# Fitting a minibinder to a fungal glutaredoxin-like protein

A tyrosine near the end of a helix is the landmark of this site, offering both a ring to lean on and a hydroxyl for hydrogen bonding. It belongs to the target, a glutaredoxin-like protein from Trichosporonaceae, and the binder facing it is a 63-residue helical miniprotein. All structures and outcomes here are computed predictions, and none has been confirmed by experiment.

Target sequence: MPPRVPISRLPRLTLFTGGPECGLCEVSRELRNADHANFQVALDYLDLVYETHPFDLELFNIRDPPKEADPMEANKWKRMYQYDIPVLHLEGKEVQRNKINTPELKKILEDWQAQRREEQQASK

Starting binder: SLNELYEMLGYFFLESMRYRSKYDAIGEGGPGAKKTKEYKYYEKEYKKYRKQYLAVKAAIAAQ

Predicted structure:
Amino acid sequence: MPPRVPISRLPRLTLFTGGPECGLCEVSRELRNADHANFQVALDYLDLVYETHPFDLELFNIRDPPKEADPMEANKWKRMYQYDIPVLHLEGKEVQRNKINTPELKKILEDWQAQRREEQQASK
Amino acid sequence: SLNELYEMLGYFFLESMRYRSKYDAIGEGGPGAKKTKEYKYYEKEYKKYRKQYLAVKAAIAAQ
């Protein structure tokens, strides 16, 4: 059920993953299997969080970045995160690394929503 | 292929979430907002992509 409190804009999460891996880069079955499993688990956790704490979601595959991504920025994320996926950003800022902690993420989202509401009221 | 299944998993997850976000935003307008054609359309699209997401998830598990 969506929350009863009005939300004028949903928080935007970016999930950095290593899968699905491009076919041409498939040199290790163990790495591919780990990336796929981590990706699926991350989606399961985000699914649970969304039930009570809605968000907008963007996926960023560090091994096969979106076509429109800046190549320099994509290469930066790959270098920075290749051993630490899954990684979550909230509004462009890293909030979790290596795993998704659902109680912590819910609190982070609650704090963001509260701060945004205060900022919107102060600006009126 | 398995890689293709995971590509589909991500796509259907994102599409389902996108449509859910759309009807959640409409639903914040109160109880009457949930009876609109726009809300019902987005809810229908969410359910379609959700079903496809779950089907792909089951196909991965059957590998």

The binder's first helix runs from target Pro20 and His36, across a hydrophobic patch around Leu43 and Leu57, to the landmark Tyr50. Its second helix pairs Arg50 and Lys57 with target Asp47 and Asp44. Each candidate carries one or more binder mutations and is compared with the reference, the best design so far.

## The hydrophobic patch and its acidic rim

Q: What does G10A do in the binder's first helix?

A: It is predicted to be harmless, with no real gain. Binder Gly10 only grazes target Phe39 and Leu59, whereas alanine rests its methyl group on Pro20 and Phe39. There seems to be room for this small addition, but the starting design remains the reference.

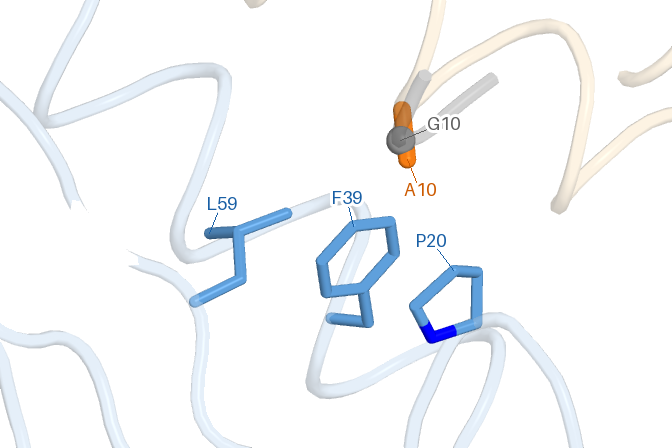
G10A near target Pro20, Phe39 and Leu59, with the old side chain in gray, the new one in orange and target residues in blue. These views use one predicted model apiece and draw its polar contacts as dashes; the text goes by what most predictions agree on, which may be fewer bonds.

Q: How does G10Y fare at the same position?

A: This candidate is predicted to bind far worse. The tyrosine reaches target Pro20, Phe39 and Leu59, but binder Leu14 loses its contact with Leu59, and binder Ser21 loses a hydrogen bond to target Tyr50. A ring probably props the helix away from the surface where a methyl group fits.

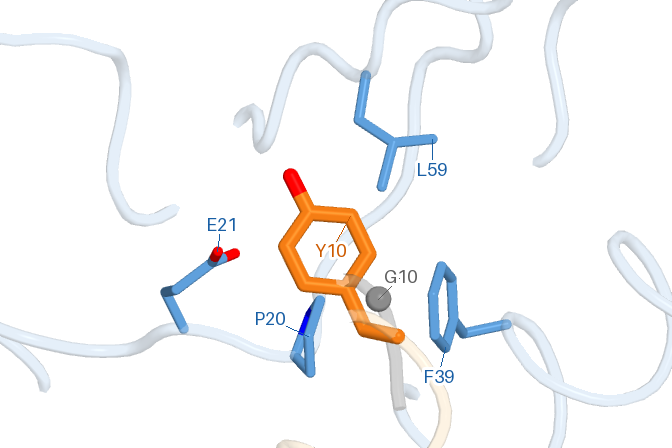
G10Y with target Pro20, Glu21, Phe39 and Leu59.

Q: What happens with L9V + G10F + K57F?

A: The candidate ranks far lower, and its placement on the target is uncertain. The mutations shorten binder Leu9, which sat against target Gln40 and Leu43, and remove the charge that paired with Asp44. They also put a ring at binder position 10 again. Any of these could contribute.

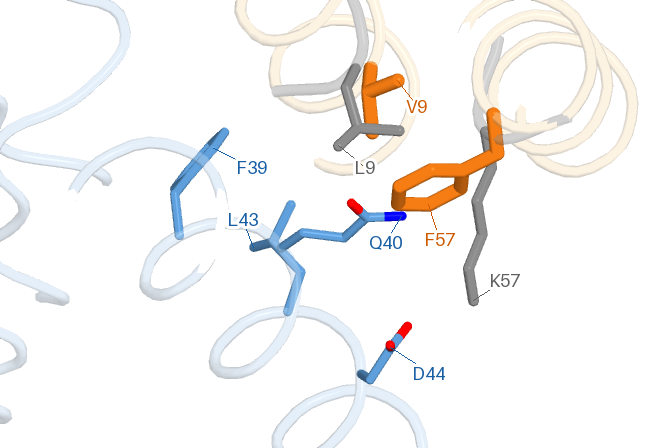
K57F and L9V laid onto the earlier design's pose, with target Phe39, Gln40, Leu43 and Asp44.

Q: What is the effect of Y6W + L9M + M17I, all in the first helix?

A: The modelled interaction gets weaker. Binder Trp6 keeps target His36 and reaches Phe39, but lacks the tyrosine's hydrogen bond to Gln40. Binder Met9 also adds Phe39, while Ile17 stays on target Tyr50, gains a backbone hydrogen bond to it and trades Phe55 for Leu57. The extra contacts bring no net benefit, and no mutation can be singled out.

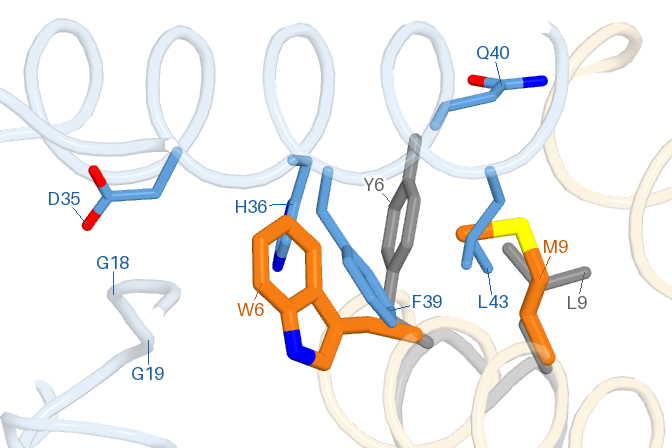
Y6W and L9M near target His36, Phe39, Gln40 and Leu43.

Q: What does R50E do in the second helix?

A: It is expected to reduce affinity. Binder Arg50 forms a salt bridge with target Asp47, while glutamate finds no lasting partner, and binder Ser21 also loses a hydrogen bond to target Tyr50. The likely cause is the reversal of charge opposite an acidic surface.

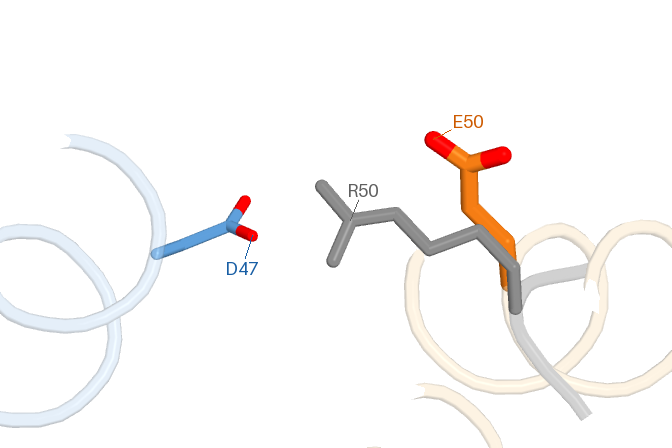
R50E with target Asp47.

Q: How does L9I + D24N compare?

A: It ranks lower. Binder Ile9 keeps target Leu43 but exchanges Gln40 for Phe39, and Asn24 skims target Tyr50 just as the aspartate did. Binder Tyr6 gains contacts with target Phe39 and the His36 backbone, while binder Glu7 comes close to the like-charged target Asp64. Branched isoleucine may seat the helix differently, though its effect is not isolated.

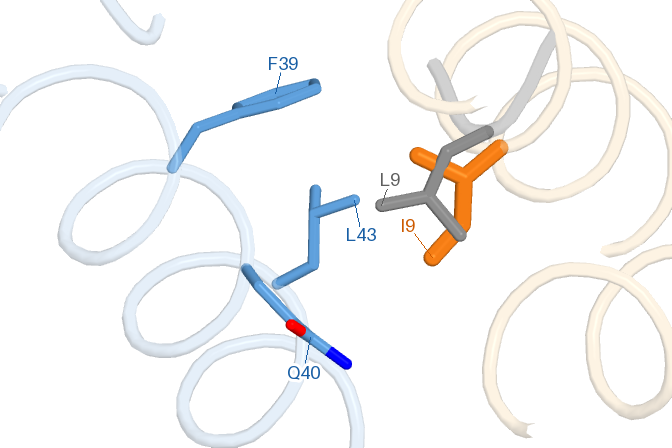
L9I with target Phe39, Gln40 and Leu43.

## The two ends of the first helix

Q: What comes of E7K + D24I?

A: The pair is predicted to bind better and becomes the reference. Binder Lys7 lies against target Pro20 as the glutamate did, Ile24 only brushes target Tyr50 and Pro54, and binder Asn3 now nestles against target His36. Both mutations remove a negative charge, which may suit an acidic site with Glu21 and Asp64 near binder position 7. Neither can take the credit alone.

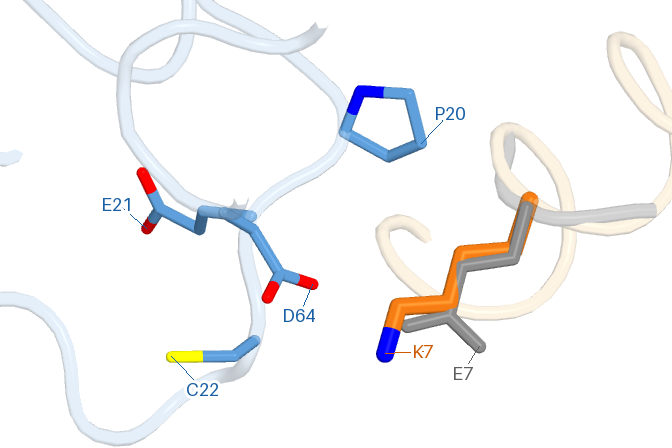
E7K with target Pro20, Glu21, Cys22 and Asp64.

Q: How does S21Y fare?

A: It is predicted to be harmful. Binder Ser21 hydrogen-bonds to target Tyr50 through both backbone and side chain, and the tyrosine gives up these bonds for contact with target Leu10. Binder Arg20 still touches target Glu51 but loses the salt bridge. The ring appears too large to preserve this polar arrangement.

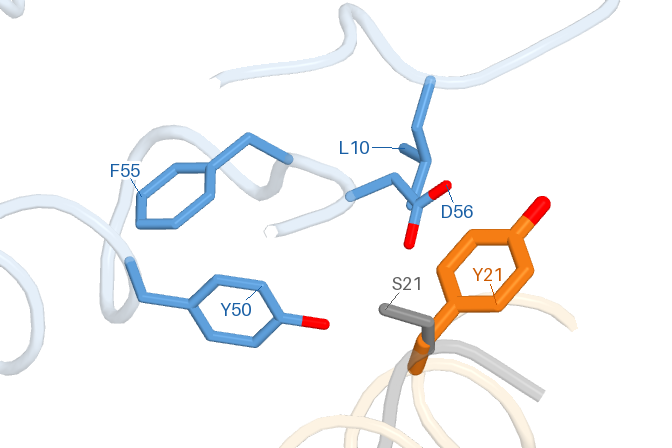
S21Y with target Leu10, Tyr50, Phe55 and Asp56.

Q: What does E28N do?

A: The ranking is essentially unchanged, so the reference stays. Neither glutamate nor asparagine at binder position 28 keeps a consistent hold on the target, which suggests that the charge here matters little.

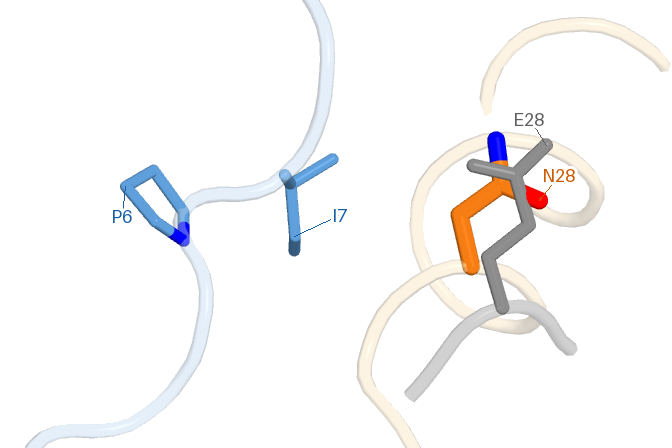
E28N with target Pro6 and Ile7.

Q: What is the effect of S21N?

A: It is expected to enhance affinity and is carried forward. Binder Asn21 keeps a hydrogen bond to target Tyr50, fits against Tyr50 and Leu10, and adds a hydrogen bond to the backbone of Phe55. An amide reaches farther than serine's hydroxyl and can both donate and accept, apparently filling this corner without the bulk of a ring.

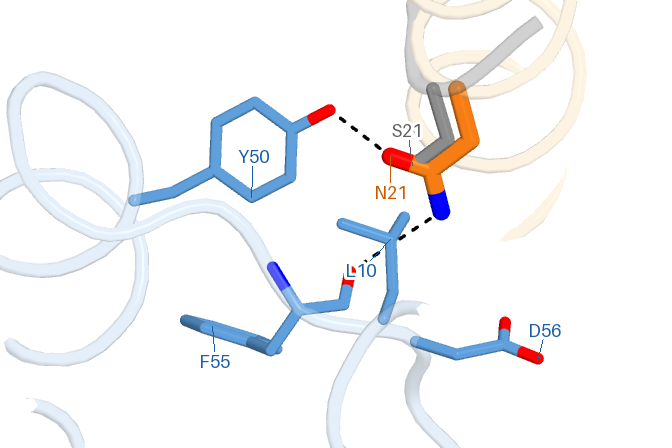
S21N with target Leu10, Tyr50, Phe55 and Asp56.

Q: What happens with N21D + R50E?

A: The modelled interaction gets much weaker. Binder Asp21 retains target Leu10 and Tyr50, but loses the bond to the Phe55 backbone and puts a negative charge beside Asp56. Binder Glu50 again lets go of target Asp47, and binder Arg20 switches to that residue from Glu51. R50E was already unfavorable alone, so the aspartate's share is uncertain, though repulsion is plausible.

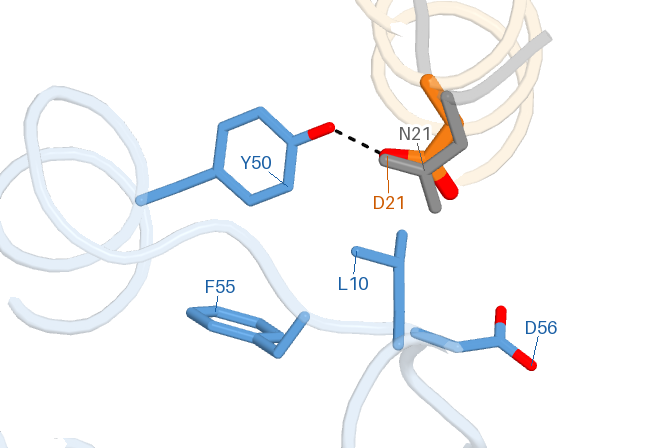
N21D with target Leu10, Tyr50, Phe55 and Asp56.

## The interface core and its outskirts

Q: What does E43R do in the second helix?

A: It is predicted to be harmless but no improvement, and is not kept. Binder position 43 has no persistent target contact with either side chain, which probably explains why reversing its charge matters so much less than at binder position 50.

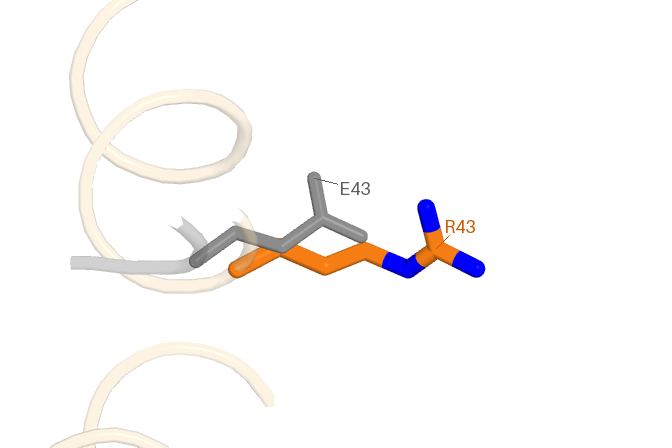
E43R, with no target residue close enough to be drawn.

Q: How does F13V + R50N + K57Q fare?

A: It is predicted to bind far worse, with no reliable docking arrangement. In the reference, binder Phe13 covers the patch around target Leu43 and Leu57, while binder Arg50 and Lys57 pair with target Asp47 and Asp44. Valine is much smaller than the ring, and neutral amides cannot form salt bridges. With these supports removed together, their separate importance is unknown.

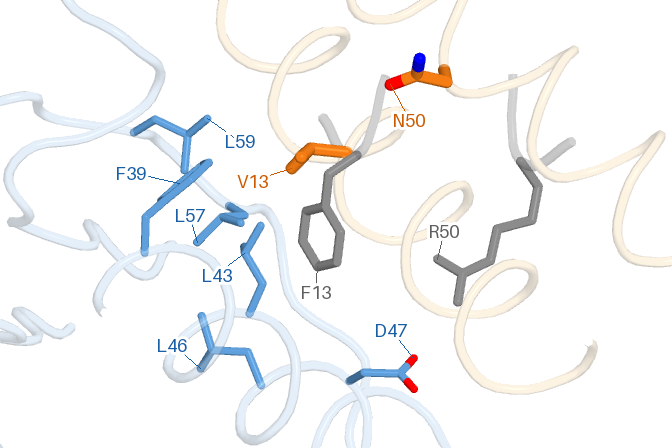
F13V and R50N near target Leu43, Leu46, Asp47 and Leu57.

Q: What comes of N3D + L9N + I24A?

A: The candidate ranks lower. Binder Asp3 keeps a hydrogen bond to target His36 and gains a salt bridge with Arg32, but loses its hold on Glu21. Binder Asn9 swaps nonpolar contact with target Gln40 and Leu43 for a hydrogen bond to Gln40, and Ala24 falls short of target Tyr50. The Tyr6 bond to target Gln40 and the Arg20 bridge to target Glu51 also disappear. The new polar contacts do not seem to repay these combined losses.

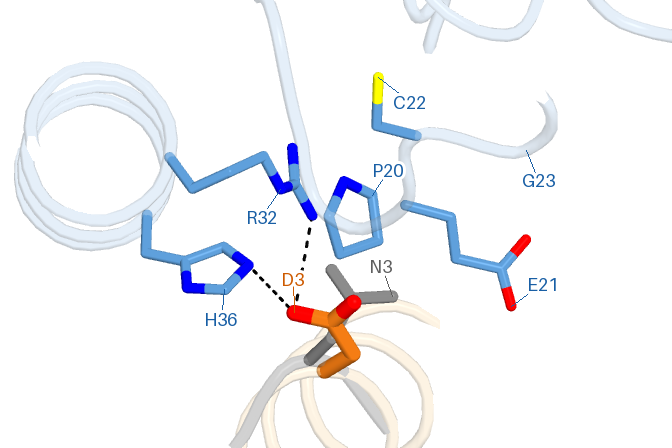
N3D near target Pro20, Glu21, Arg32 and His36.

Q: What is the effect of E28A?

A: Predicted binding stays about the same, and so does the reference. Binder Glu28 leans on target Ile7 in the current model, and alanine hardly reaches it. As with E28N, this outlying side chain looks dispensable.

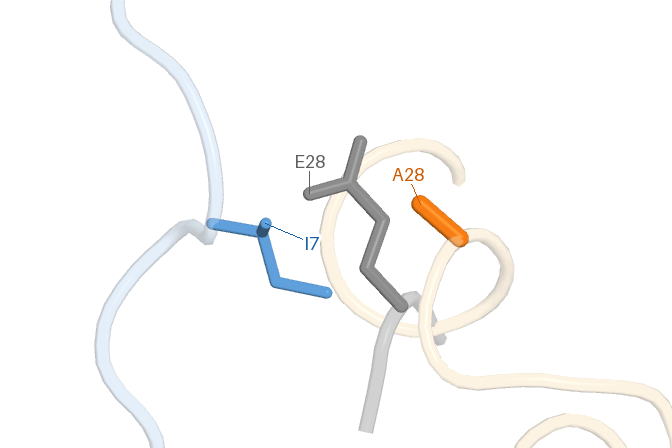
E28A with target Ile7.

Q: How does Y19N + I24E + E43R compare?

A: It ranks higher, and all three mutations enter the reference. Binder positions 19 and 43 have no stable target contact before or after, and Glu24 touches target Tyr50 more lightly than isoleucine did. The contacts do not explain the gain. E43R alone made little difference, which points tentatively to the other mutations or to the combination.

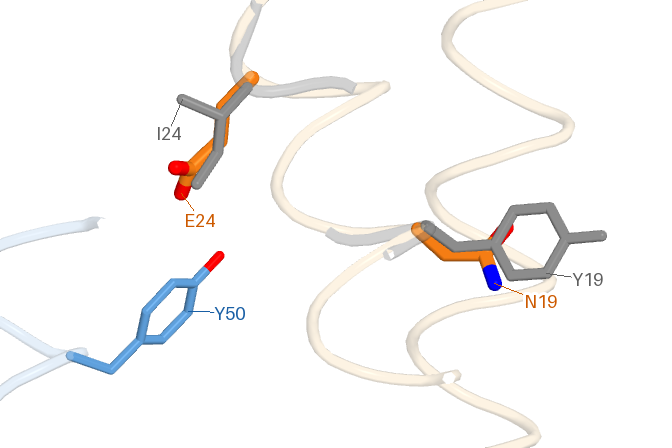
I24E and Y19N, with target Tyr50.

## The Pro20 loop and the Gln40 helix

Q: What does K7S do?

A: It is predicted to be neutral, so the lysine stays. Serine at binder position 7 sits against target Pro20 just as lysine does. A positive charge therefore seems unnecessary, and if E7K helped earlier, it may have done so by removing the glutamate.

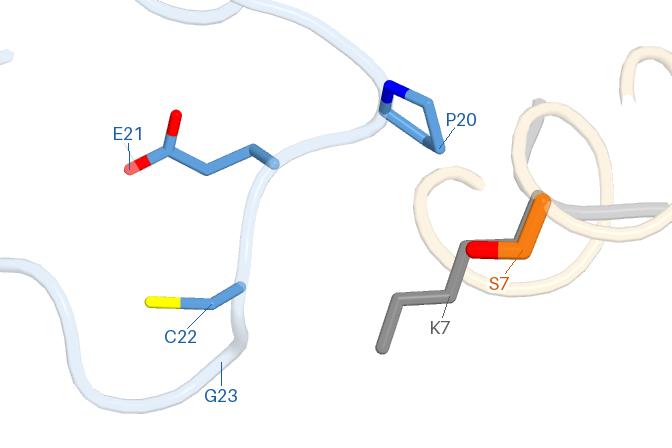
K7S with target Pro20, Glu21, Cys22 and Gly23.

Q: What happens with Y53R in the second helix?

A: It is expected to reduce affinity sharply. Binder Tyr53 only skirts target Leu43, Asp44 and Asp47, whereas arginine forms a salt bridge with Asp44 and hydrogen bonds with Gln40. However, the whole binder shifts: its Lys7 moves to target Asn33 and His36, and its Asn3 loses His36 and the Glu21 backbone. Attractive local bonds apparently come at the cost of the overall fit.

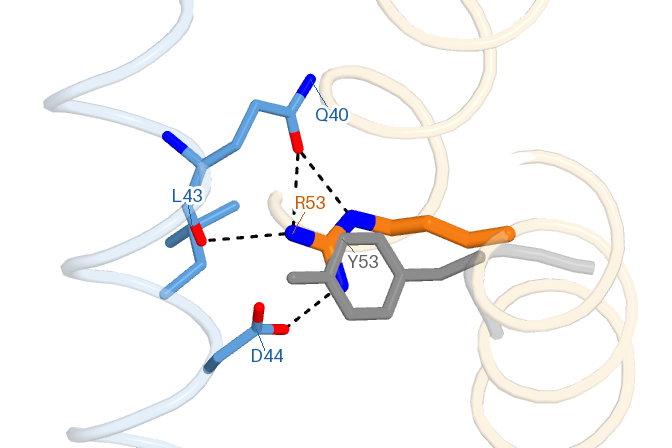
Y53R with target Gln40, Leu43 and Asp44, showing the old binder laid onto the new pose.

Q: How does N3D + F13Y + K57Y fare?

A: It ranks far lower, and no binding position is modelled with confidence. The mutations place an acid where binder Asn3 met target Glu21 and His36, add a hydroxyl to the ring covering target Leu43, Leu46 and Leu57, and remove the charge paired with Asp44. Each is a plausible liability, but they are not separated here.

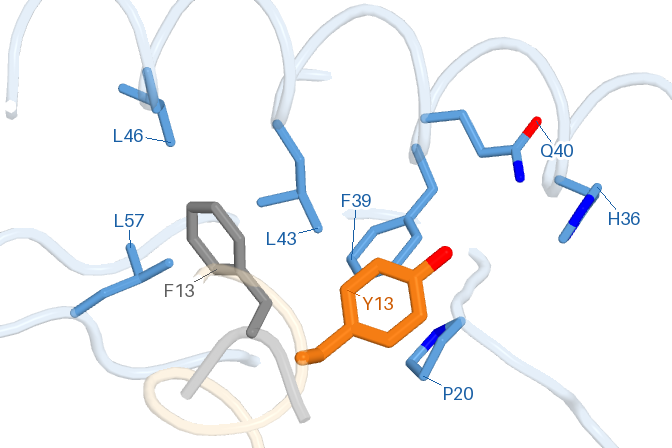
F13Y near target Phe39, Leu43, Leu46 and Leu57.

## What the target wants from a binder

The best design is the reference established by Y19N + I24E + E43R. It differs from the start by E7K + Y19N + S21N + D24E + E43R and is predicted to bind far better, with a confidently modelled interface.

Final binder: SLNELYKMLGYFFLESMRNRNKYEAIGEGGPGAKKTKEYKYYRKEYKKYRKQYLAVKAAIAAQ

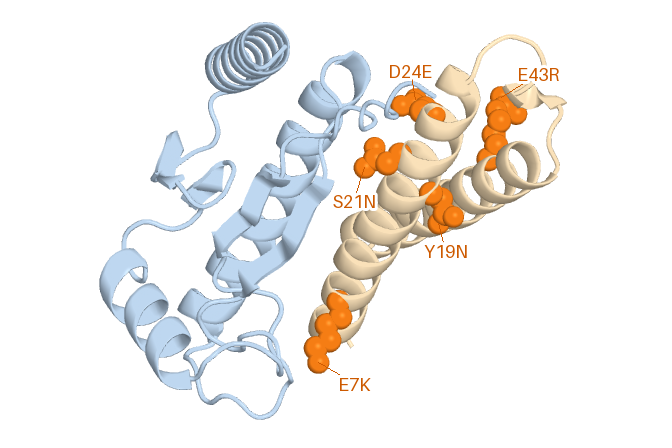
The final complex, with the target in pale blue, the binder in pale orange and side chains that differ from the start as orange spheres.

The predictions favor a nonpolar stripe of binder Leu9, Phe13, Leu14 and Met17 over target Leu43, Leu46, Phe55, Leu57 and Leu59, with glycine or alanine at binder position 10. At one end, binder Asn3 and Tyr6 supply hydrogen bonds to target Glu21, His36 and Gln40. Much of the support for these residues comes from their contacts and from combined mutations; binder position 10 is tested directly.

At the other end, the clearest single gain is a compact, neutral amide at binder position 21, bonding to target Tyr50, Asp56 and the Phe55 backbone. Along the acidic rim, the models favor positive binder residues: Arg20 for target Glu51, Arg50 for Asp47 and Lys57 for Asp44. Binder position 7 accepts lysine or serine, and positions 28 and 43 tolerate the changes tried.

The predictions argue against rings at binder positions 10 and 21, an acid at 50 and probably at 21, and arginine at 53. They favor a new contact only when the rest of the interface stays seated.